A binder for PtsN, the PTS IIA-like nitrogen-regulatory protein of Desulfurella, faces a site of mixed chemistry. Greasy side chains, which benefit from burial, lie among lysines and polar groups, which need partners to replace the water they lose. Every structure and binding outcome here is a prediction from modelled complexes, not a measurement.

The target sequence, possibly one domain of the protein, is: MNFKDLINQIKDVDVNVVANDKYDLFQKISQSVALKVNVDSSIIYDLLKERELLGSTAIGNGFALPHLKLKDVKSYIGVFVLKAPIDFDSIDDITVSVIFVVLSPSDKPSLQLKTLTFLAKILKKSNVEHFLNKSPQEIKDYLKTLEEDE

The starting binder, a 63-residue minibinder with two helices, is: MRREEEEELEEELEELLERLAEVYIIVSRRLKKSGDEEEREKVIDLIEQKFFIVIREYVRADN

Predicted complex (target, then binder):
């Protein structure tokens, strides 16, 4: 995974997102993803919920990586920055403020794993403060600096 | 020192993630040949869940 591949996959950067809890957030995320991948939002919500029930997708330090696979879709990454952090059942007990939603085509078996690994490498060098009170363009510019250090 | 230990840990975790991705591909191919799509999906989900545990440990190792 390189910078061009990451940038090509980021289809949404939404800031100041308001959600009451994890599943309220998934409803809002599903509506945004649905517009970009042309799939019914209820399908996206169900898949996000099913994955989360297997164990939290929070990775620590205020970040989460909810993810799903679908047939006949192009890759999608959405960055969602919460106005107020929410409980995500994170193992580090830190509430989540920044969510990277990863949707991968189901016919490419390693693509999702490689995308999640690449994001983990980038986010390990970061913290949520670089995302809070920022515009979508500022967030994209910041992510570009992290990839260049890779 | 931070730089040397972080680089070694990052390399080990990247190798582990690559090995898990290879297992995922092999298992996915074998279960696809069996034709049981539901069983294949369940096994793949379990592998991804284990893979995600490795990712979380990778992020936490520096904190």
């Amino acid at each position: 995974m390189n910078f061009k591949d990451l940038i090509n996959q980021i289809k949404d950067v939404d800031v100041n997102v308001v959600a009451n809890d994890k599943y309220d957030l998934f409803q809002k995320i599903s509506q945004s993803v649905a517009l970009k991948v042309n799939v019914d939002s209820s399908i996206i919500y169900d898949l996000l919920k099913e994955r989360e029930l297997l164990g939290s997708t929070a990775i620590g330090n205020g970040f989460a990586l909810p993810h799903l696979k679908l047939k006949d879709v192009k890759s999608y990454i959405g960055v969602f920055v919460l106005k107020a952090p929410i409980d995500f059942d994170s193992i580090d007990d830190i509430t989540v403020s920044v969510i990277f939603v990863v949707l991968s085509p189901s016919d490419k078996p390693s693509l999702q794993l490689k995308t999640l690994t690449f994001l983990a490498k980038i986010l390990k060098k970061s913290n949520v403060e670089h995302f809070l009170n920022k515009s979508p363009q500022e967030i994209k510019d910041y992510l570009k600096t992290l990839e260049e250090d890779e | 020192m931070r730089r040397e230990e972080e680089e070694e840990l990052e390399e080990e975790l990247e190798e582990l993630l690559e090995r898990l991705a290879e297992v995922y591909i092999i298992v996915s191919r074998r279960l696809k040949k069996s034709g049981d799509e539901e069983e294949r999906e369940k096994v793949i989900d379990l592998i991804e869940q284990k893979f995600f545990i490795v990712i979380r440990e990778y992020v936490r190792a520096d904190n």

At the outset it has no reliably modelled position on the target. Each step edits the binder and is compared with the best design so far.

## Step 1: Both helices

Q: What is predicted for complex formation with arginine in place of Tyr24, phenylalanine in place of Ile25, glutamine in place of Glu48 and lysine in place of Phe51?

A: It is predicted to be disfavoured. The edits add positive charge and remove negative charge, which might suit a lysine-bearing site poorly, but neither design docks convincingly enough to tell.

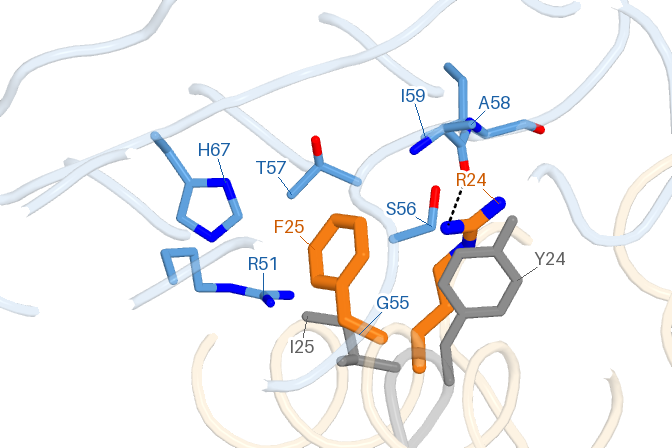
Overlay of the Tyr24-to-arginine and Ile25-to-phenylalanine edits with target Arg51, Thr57, Ile59 and His67, old side chains in gray, new in orange and target residues in blue. Only one of the repeated predictions is pictured each time, with dashes for its possible hydrogen bonds; the text counts only contacts that most of the models share.

## Step 2: Position 52

Q: Does serine in place of Phe52 favour binding or disfavour it?

A: It disfavours predicted binding. A large ring on the second helix becomes a small polar group. Lost hydrophobic surface is a plausible cause, though no dependable contacts confirm it.

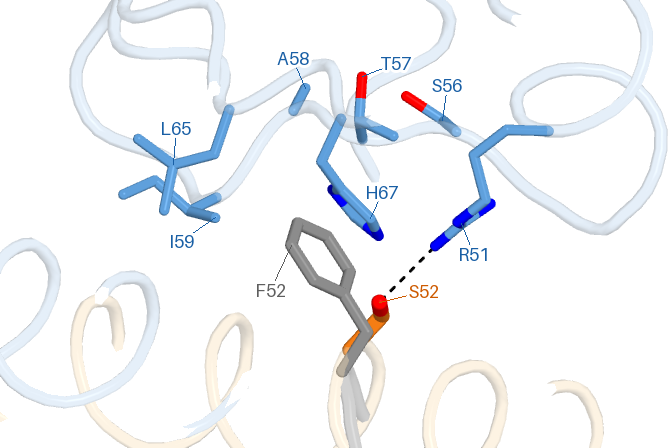
Serine in place of Phe52, with target Thr57, Ile59, Leu65 and His67.

## Step 3: Large side chains

Q: Does binding survive serine in place of Leu17, alanine in place of Phe52, glutamate in place of Tyr58 and tryptophan in place of Arg60 intact?

A: No, it weakens in the model. Three large, mostly hydrophobic side chains go at once, including Phe52 again. The binder's placement stays uncertain, and no single edit can be blamed.

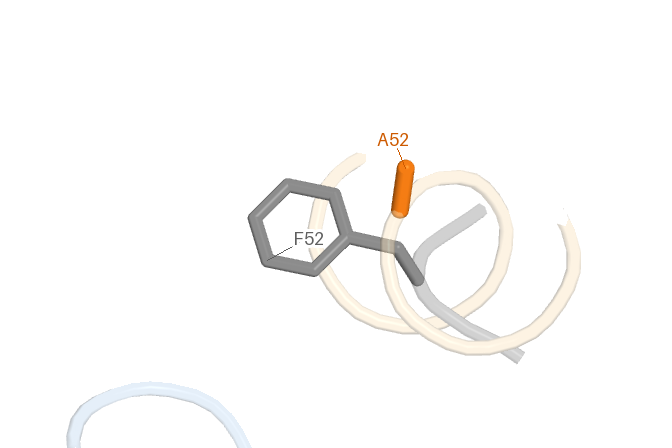
Overlay of alanine in place of Phe52, with no target residue near enough to draw.

## Step 4: Position 9

Q: Would glutamate in place of Leu9 count as affinity-maturing?

A: No, predicted affinity stays about flat. The new acid, early in the first helix, finds no lasting partner on the target, and the edit is not kept.

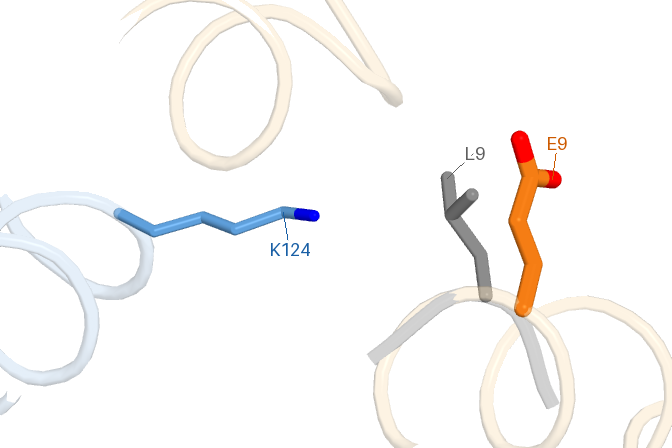
Glutamate in place of Leu9, with target Lys124.

## Step 5: Position 10

Q: How does asparagine in place of Glu10 rate as a modification to binding?

A: Most likely neutral, by prediction. The new amide on the first helix hydrogen-bonds to target Lys124. An acid can also pair with lysine, which may be why the swap offers no advantage. Glu10 stays.

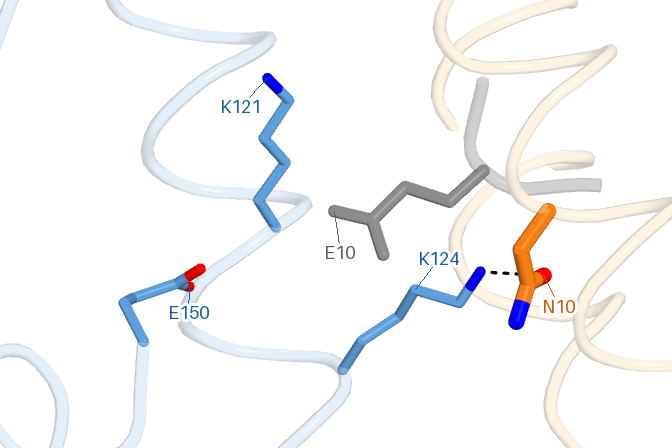
Asparagine in place of Glu10, with target Lys121, Lys124 and Glu150.

## Step 6: Valine and aromatics

Q: What happens to complex formation with valine in place of Glu10, phenylalanine in place of Ile25, and tyrosine in place of both Ile55 and Val59?

A: The model disfavours it. Three compact, branched side chains become rings that may be hard to accommodate, but without a trustworthy pose, crowding is only a guess.

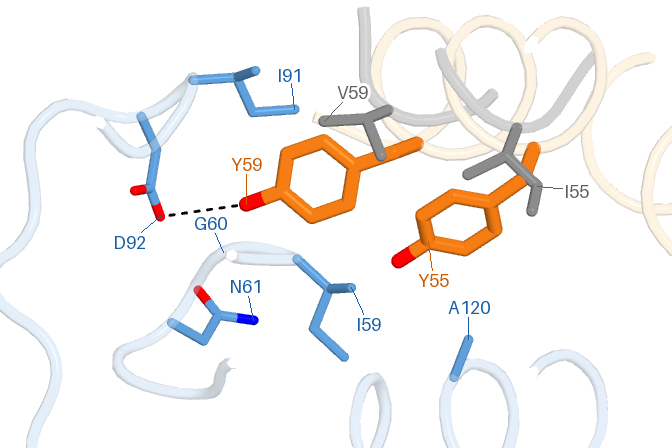
Overlay of tyrosines in place of Ile55 and Val59, with target Ile59, Asn61, Ile91 and Ala120.

## Step 7: Toward the C-terminus

Q: Is binding favoured by tyrosine in place of Phe52, glutamine in place of Tyr58, tyrosine in place of Arg60 and glutamine in place of Asn63?

A: It is predicted to be disfavoured. Position 52 keeps a ring but gains a hydroxyl, while position 58 loses its ring. Docking remains too uncertain to show which edit matters.

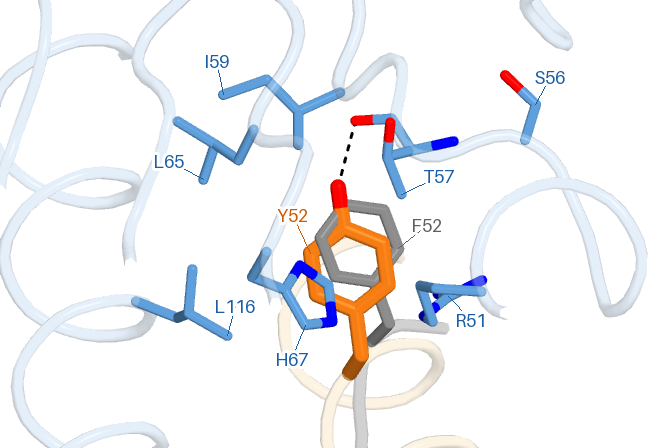
Tyrosine in place of Phe52, with target Thr57, Ile59, Leu65 and His67.

## Step 8: Position 63

Q: Does binding come through glutamine in place of Asn63 intact?

A: Yes, predicted binding is about unchanged. The slightly longer amide at the binder's tip makes no persistent target contact and is not kept. This suggests the previous step's loss comes from its other edits.

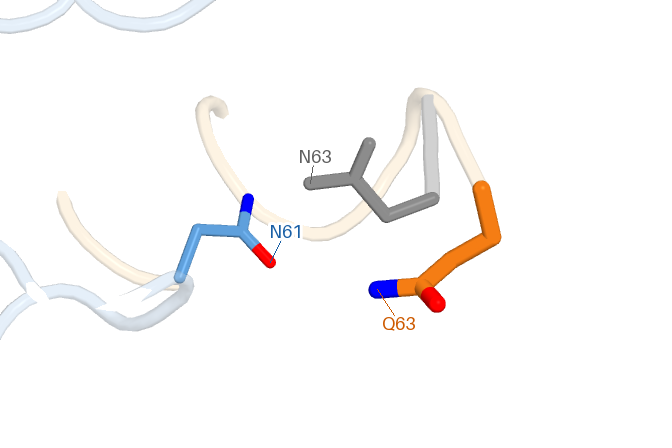
Glutamine in place of Asn63, with target Asn61.

## Step 9: Along the first helix

Q: Would valine in place of Glu10, tyrosine in place of Leu17, histidine in place of Tyr24 and asparagine in place of Ile25 mature affinity?

A: No, computed affinity stays roughly level, and the starting binder remains the best design so far. Neither design has a settled pose, so the tie says little about what these positions tolerate.

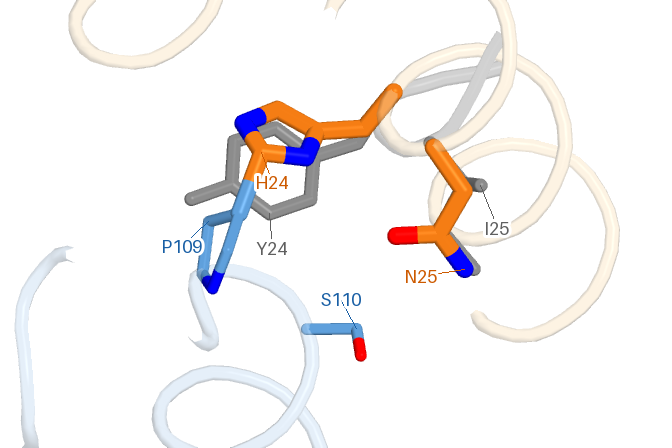
Overlay of histidine in place of Tyr24 and asparagine in place of Ile25, with target Pro109 and Ser110.

## Step 10: Position 51

Q: How would you rate histidine in place of Phe51?

A: Highly beneficial, the model predicts, and this becomes the best design so far. The binder now has a defined pose, in which His51 on its second helix rests against target Leu113 and hydrogen-bonds to target Thr117.

Histidine keeps a flat ring for packing and adds nitrogens that can pair with a hydroxyl, which phenylalanine cannot do. That combination probably suits a spot where leucine and threonine sit a helical turn apart. As the only edit, it earns the credit.

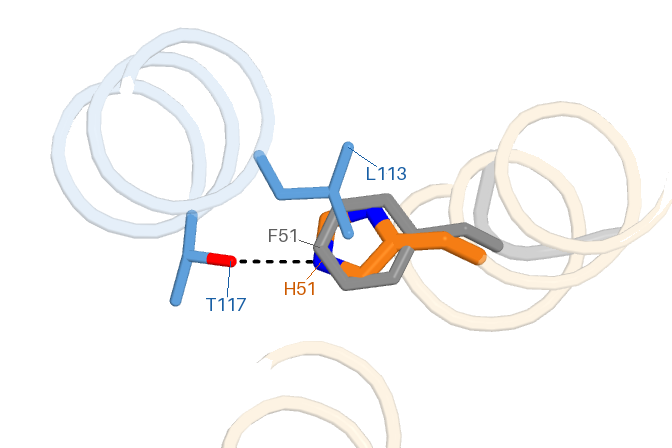
Histidine in place of Phe51, with target Leu113 and Thr117.

## Step 11: Four scattered positions

Q: What do you predict for complex formation with glutamate in place of Ala21, leucine in place of Gln49, glutamine in place of Arg60 and valine in place of Ala61?

A: It is predicted to be favoured, and all four edits are carried forward. Each old residue only grazes the target. On the first helix, Glu21 now lies against target Leu113 and Lys114 and hydrogen-bonds to target Thr117, reaching where alanine is too short.

On the second helix, Leu49 gives target Leu54 a hydrophobic partner, and Gln60 hydrogen-bonds to the backbone of target Ile59. Just beyond, Val61 bonds to target Lys124 through its own backbone, so valine itself may not be essential. Any of these could contribute to the gain.

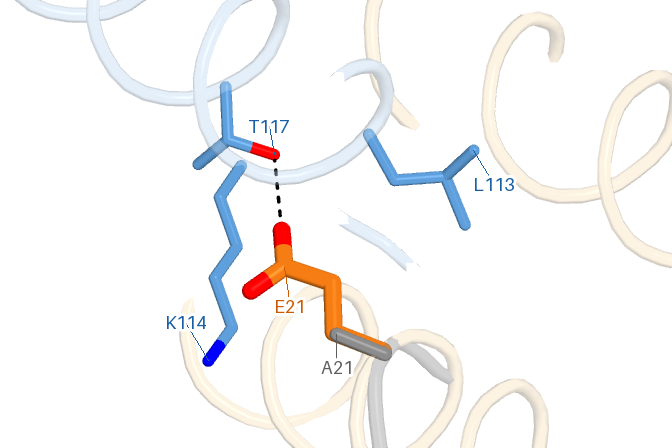
Glutamate in place of Ala21, with target Leu113, Lys114 and Thr117.

## Step 12: Positions 21 and 52

Q: Do glutamine in place of Glu21 and methionine in place of Phe52 favour binding or disfavour it?

A: They disfavour it in the model. Gln21 keeps the glutamate's contacts, though not its charge. Phe52 sits snugly against target Thr57, Ile59, Leu65 and His67, whereas Met52 only brushes these and their neighbours.

Nearby, the binder's Ile55 gains packing on target Ile59, and its Arg56 engages target Ser56 and Ala58, but its Gln60 loses the backbone bond. A flexible chain probably fills this patch less well than a ring, although the lost charge may also count.

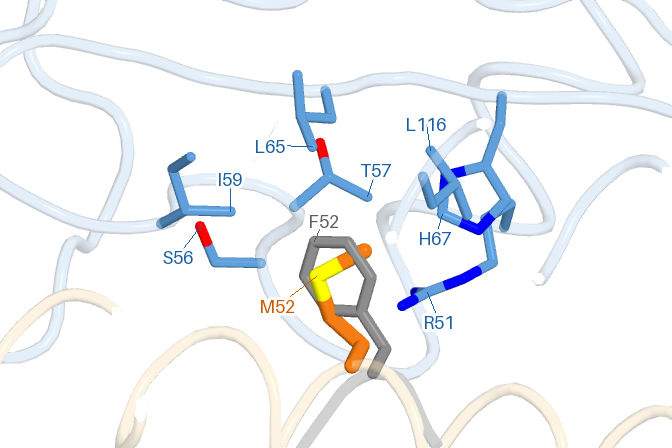
Methionine in place of Phe52, with target Thr57, Ile59, Leu65 and His67.

## Step 13: Size and charge

Q: Does binding survive alanine in place of Ile25, threonine in place of Ile44, arginine in place of Glu57 and leucine in place of Val59?

A: No, predicted binding weakens sharply and the defined pose disappears. In the best design so far, the binder's Ile25 leans on target Ser110, and its Val59 fits against target Ile59 and Ala120 while bonding through its backbone to target Lys124. The binder's Ile44 only skims target Lys69, and its Glu57 has no regular partner. Resizing the two packed residues is a plausible cause, but is not tested separately.

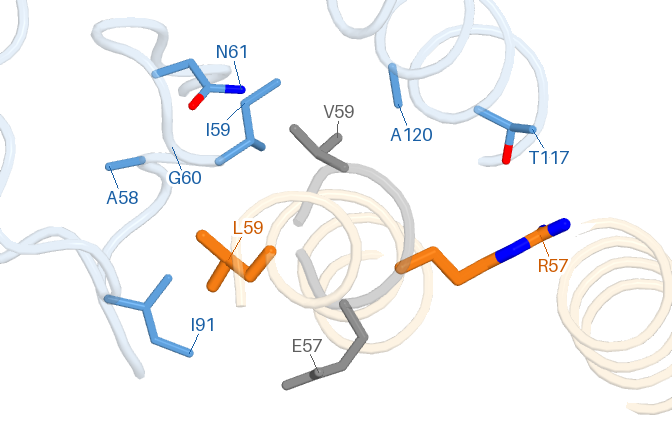
Overlay of leucine in place of Val59 and arginine in place of Glu57, with target Ala58, Ile59, Ile91 and Ala120.

## Step 14: Basic side chains

Q: Would histidine in place of Glu10, arginine in place of both Glu21 and Tyr24, and lysine in place of Tyr58 be affinity-maturing?

A: No, predicted affinity erodes badly, and no credible pose remains. Each replaced residue contacts a target lysine: Glu10 meets Lys124, Glu21 meets Lys114, Tyr24 meets Lys69, and Tyr58 lies against Lys121 and Lys124 as well as Ala120. Removing acids and adding positive charge here probably causes repulsion, on top of losing the packing of two rings.

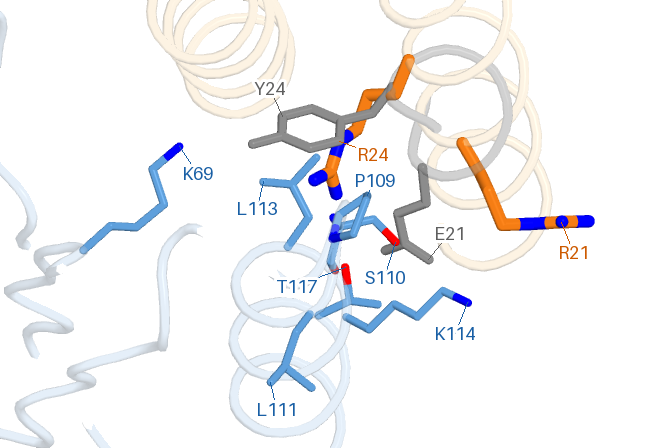
Overlay of arginines in place of Glu21 and Tyr24, with target Lys69, Leu113, Lys114 and Thr117.

## Step 15: Position 56

Q: How does isoleucine in place of Arg56 rate for binding?

A: Neutral, most likely, in the model. The arginine, on the second helix, lightly touches target Ser56, Ala58 and Ile59, while isoleucine packs properly on that Ile59. The added packing brings no evident benefit, and the edit is dropped.

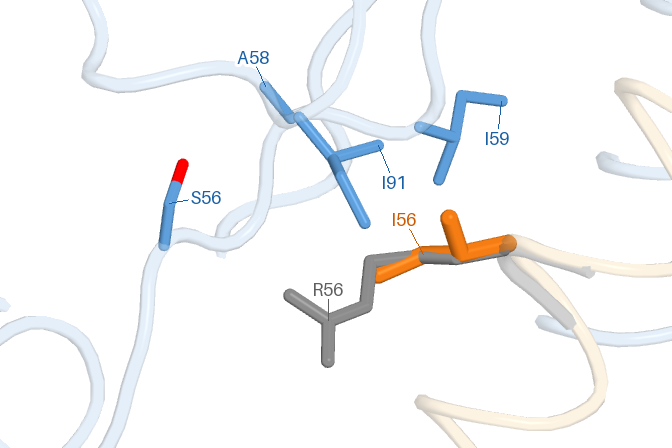
Isoleucine in place of Arg56, with target Ser56, Ala58, Ile59 and Ile91.

## Step 16: The facing helices

Q: What is expected of complex formation with methionine in place of Glu14, valine in place of Leu17, threonine in place of Ile55 and phenylalanine in place of Arg56?

A: It is predicted to be strongly disfavoured, and the binder no longer docks reliably. Three of the old residues press on one target helix: Glu14 on Lys121, Leu17 on Thr117, and Ile55 on Leu116 and Ala120. Shortening two and uncharging the third may loosen that grip, though the new ring at 56 could also be responsible.

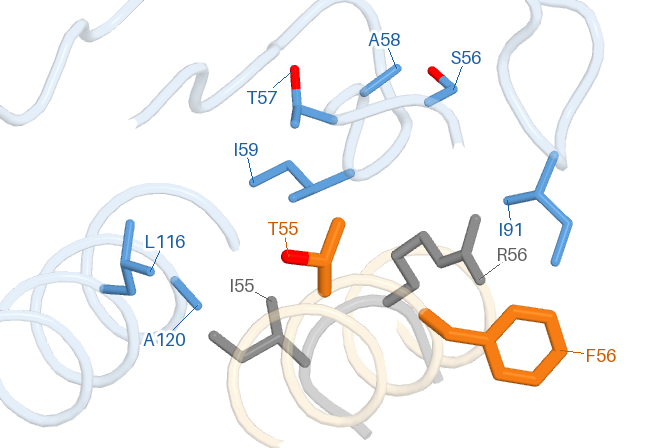
Overlay of threonine in place of Ile55 and phenylalanine in place of Arg56, with target Ile59, Ile91, Leu116 and Ala120.

## Step 17: Positions 24 and 56

Q: Do alanine in place of Tyr24 and lysine in place of Arg56 help or hinder binding?

A: They favour predicted binding, and both join the best design so far. Tyr24 hydrogen-bonds to target Lys69 and covers target Pro109, Ser110 and Leu113, whereas Ala24 makes only faint contact with Pro109 and Leu113. Other binder residues move in: Ser28 settles on target Pro109, Asp45 forms a salt bridge with target Lys69, and Glu48 packs against that lysine.

Meanwhile the binder's Lys56 packs on target Ile59 and hydrogen-bonds to the backbone of target Ser56. Removing the ring may let the acids reach Lys69, but the two edits cannot be credited separately.

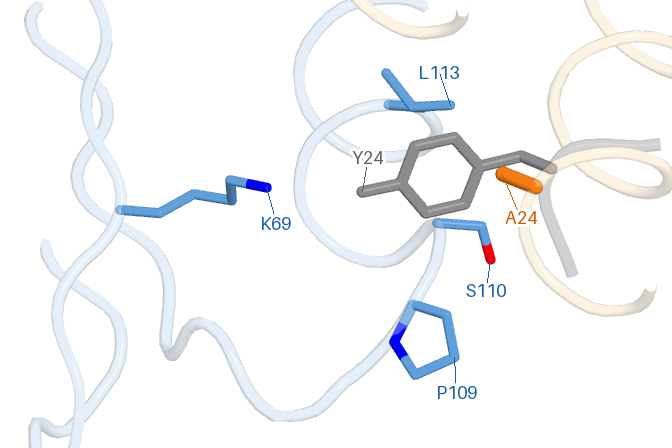
Alanine in place of Tyr24, with target Lys69, Pro109, Ser110 and Leu113.

## Step 18: Positions 43 and 44

Q: Does binding survive methionine in place of Val43 and leucine in place of Ile44 intact?

A: No, it weakens greatly in the model, and the pose is lost. On the second helix, Val43 has no stable target contact and Ile44 only grazes target Lys69, so contacts do not explain this. The binder's own packing may be disturbed.

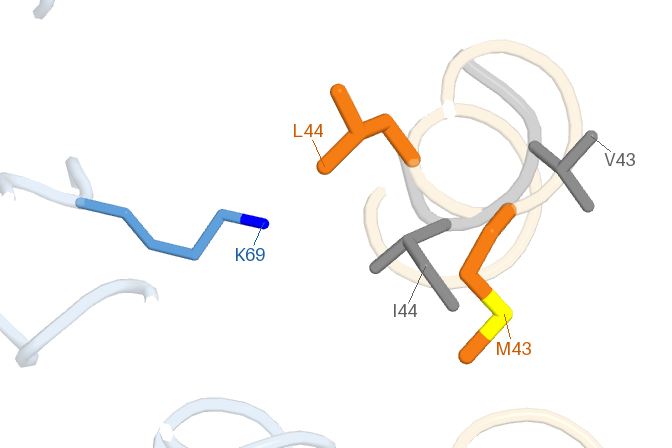
Overlay of methionine in place of Val43 and leucine in place of Ile44, with target Lys69.

## What the target asks for

The best design overall comes from step 17 and carries the edits of steps 10, 11 and 17. It is predicted to bind far better than the start, with a confidently modelled interface.

Its sequence is: MRREEEEELEEELEELLERLEEVAIIVSRRLKKSGDEEEREKVIDLIELKHFIVIKEYVQVDN

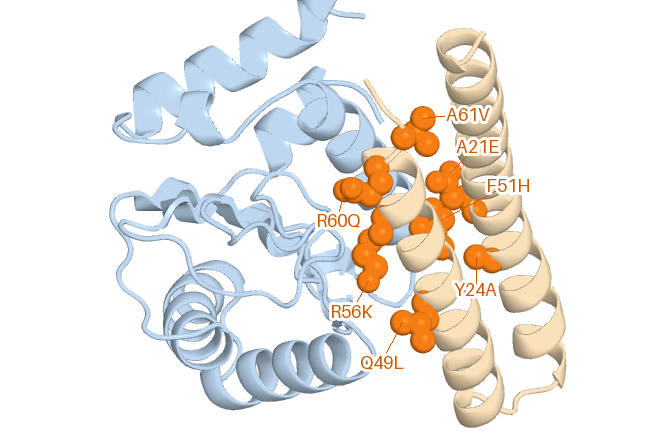
The final complex, target in pale blue and binder in pale orange, with side chains that differ from the start as orange spheres.

The predictions favour a binder that meets target Leu113 and Thr117 with side chains able both to pack and to hydrogen-bond: His51, the one gain traced to a single edit, and Glu21. They favour hydrophobic packing around these, with binder Phe52 on target Thr57, Ile59, Leu65 and His67, binder Ile55 and Val59 by target Ala120, and binder Leu17 and Ile25 on target Thr117 and Ser110 respectively.

For the target's lysines, they favour acids: binder Glu10 at Lys124, Glu14 at Lys121, and Asp45 and Glu48 at Lys69, with room possibly made by a small residue at 24. The binder's Tyr58 lies along target Lys121 and Lys124, and the backbone of its residues 58, 59 and 61 bonds to the latter. Its Lys56 and Gln60 offer hydrogen-bond donors to the target's loop backbone.

The predictions discourage replacing Phe52, placing positive charge opposite the lysines, resizing the packed aliphatic residues, and altering Val43 and Ile44 together. Most of these cautions rest on grouped edits, so they are firmer for the combinations than for any one position.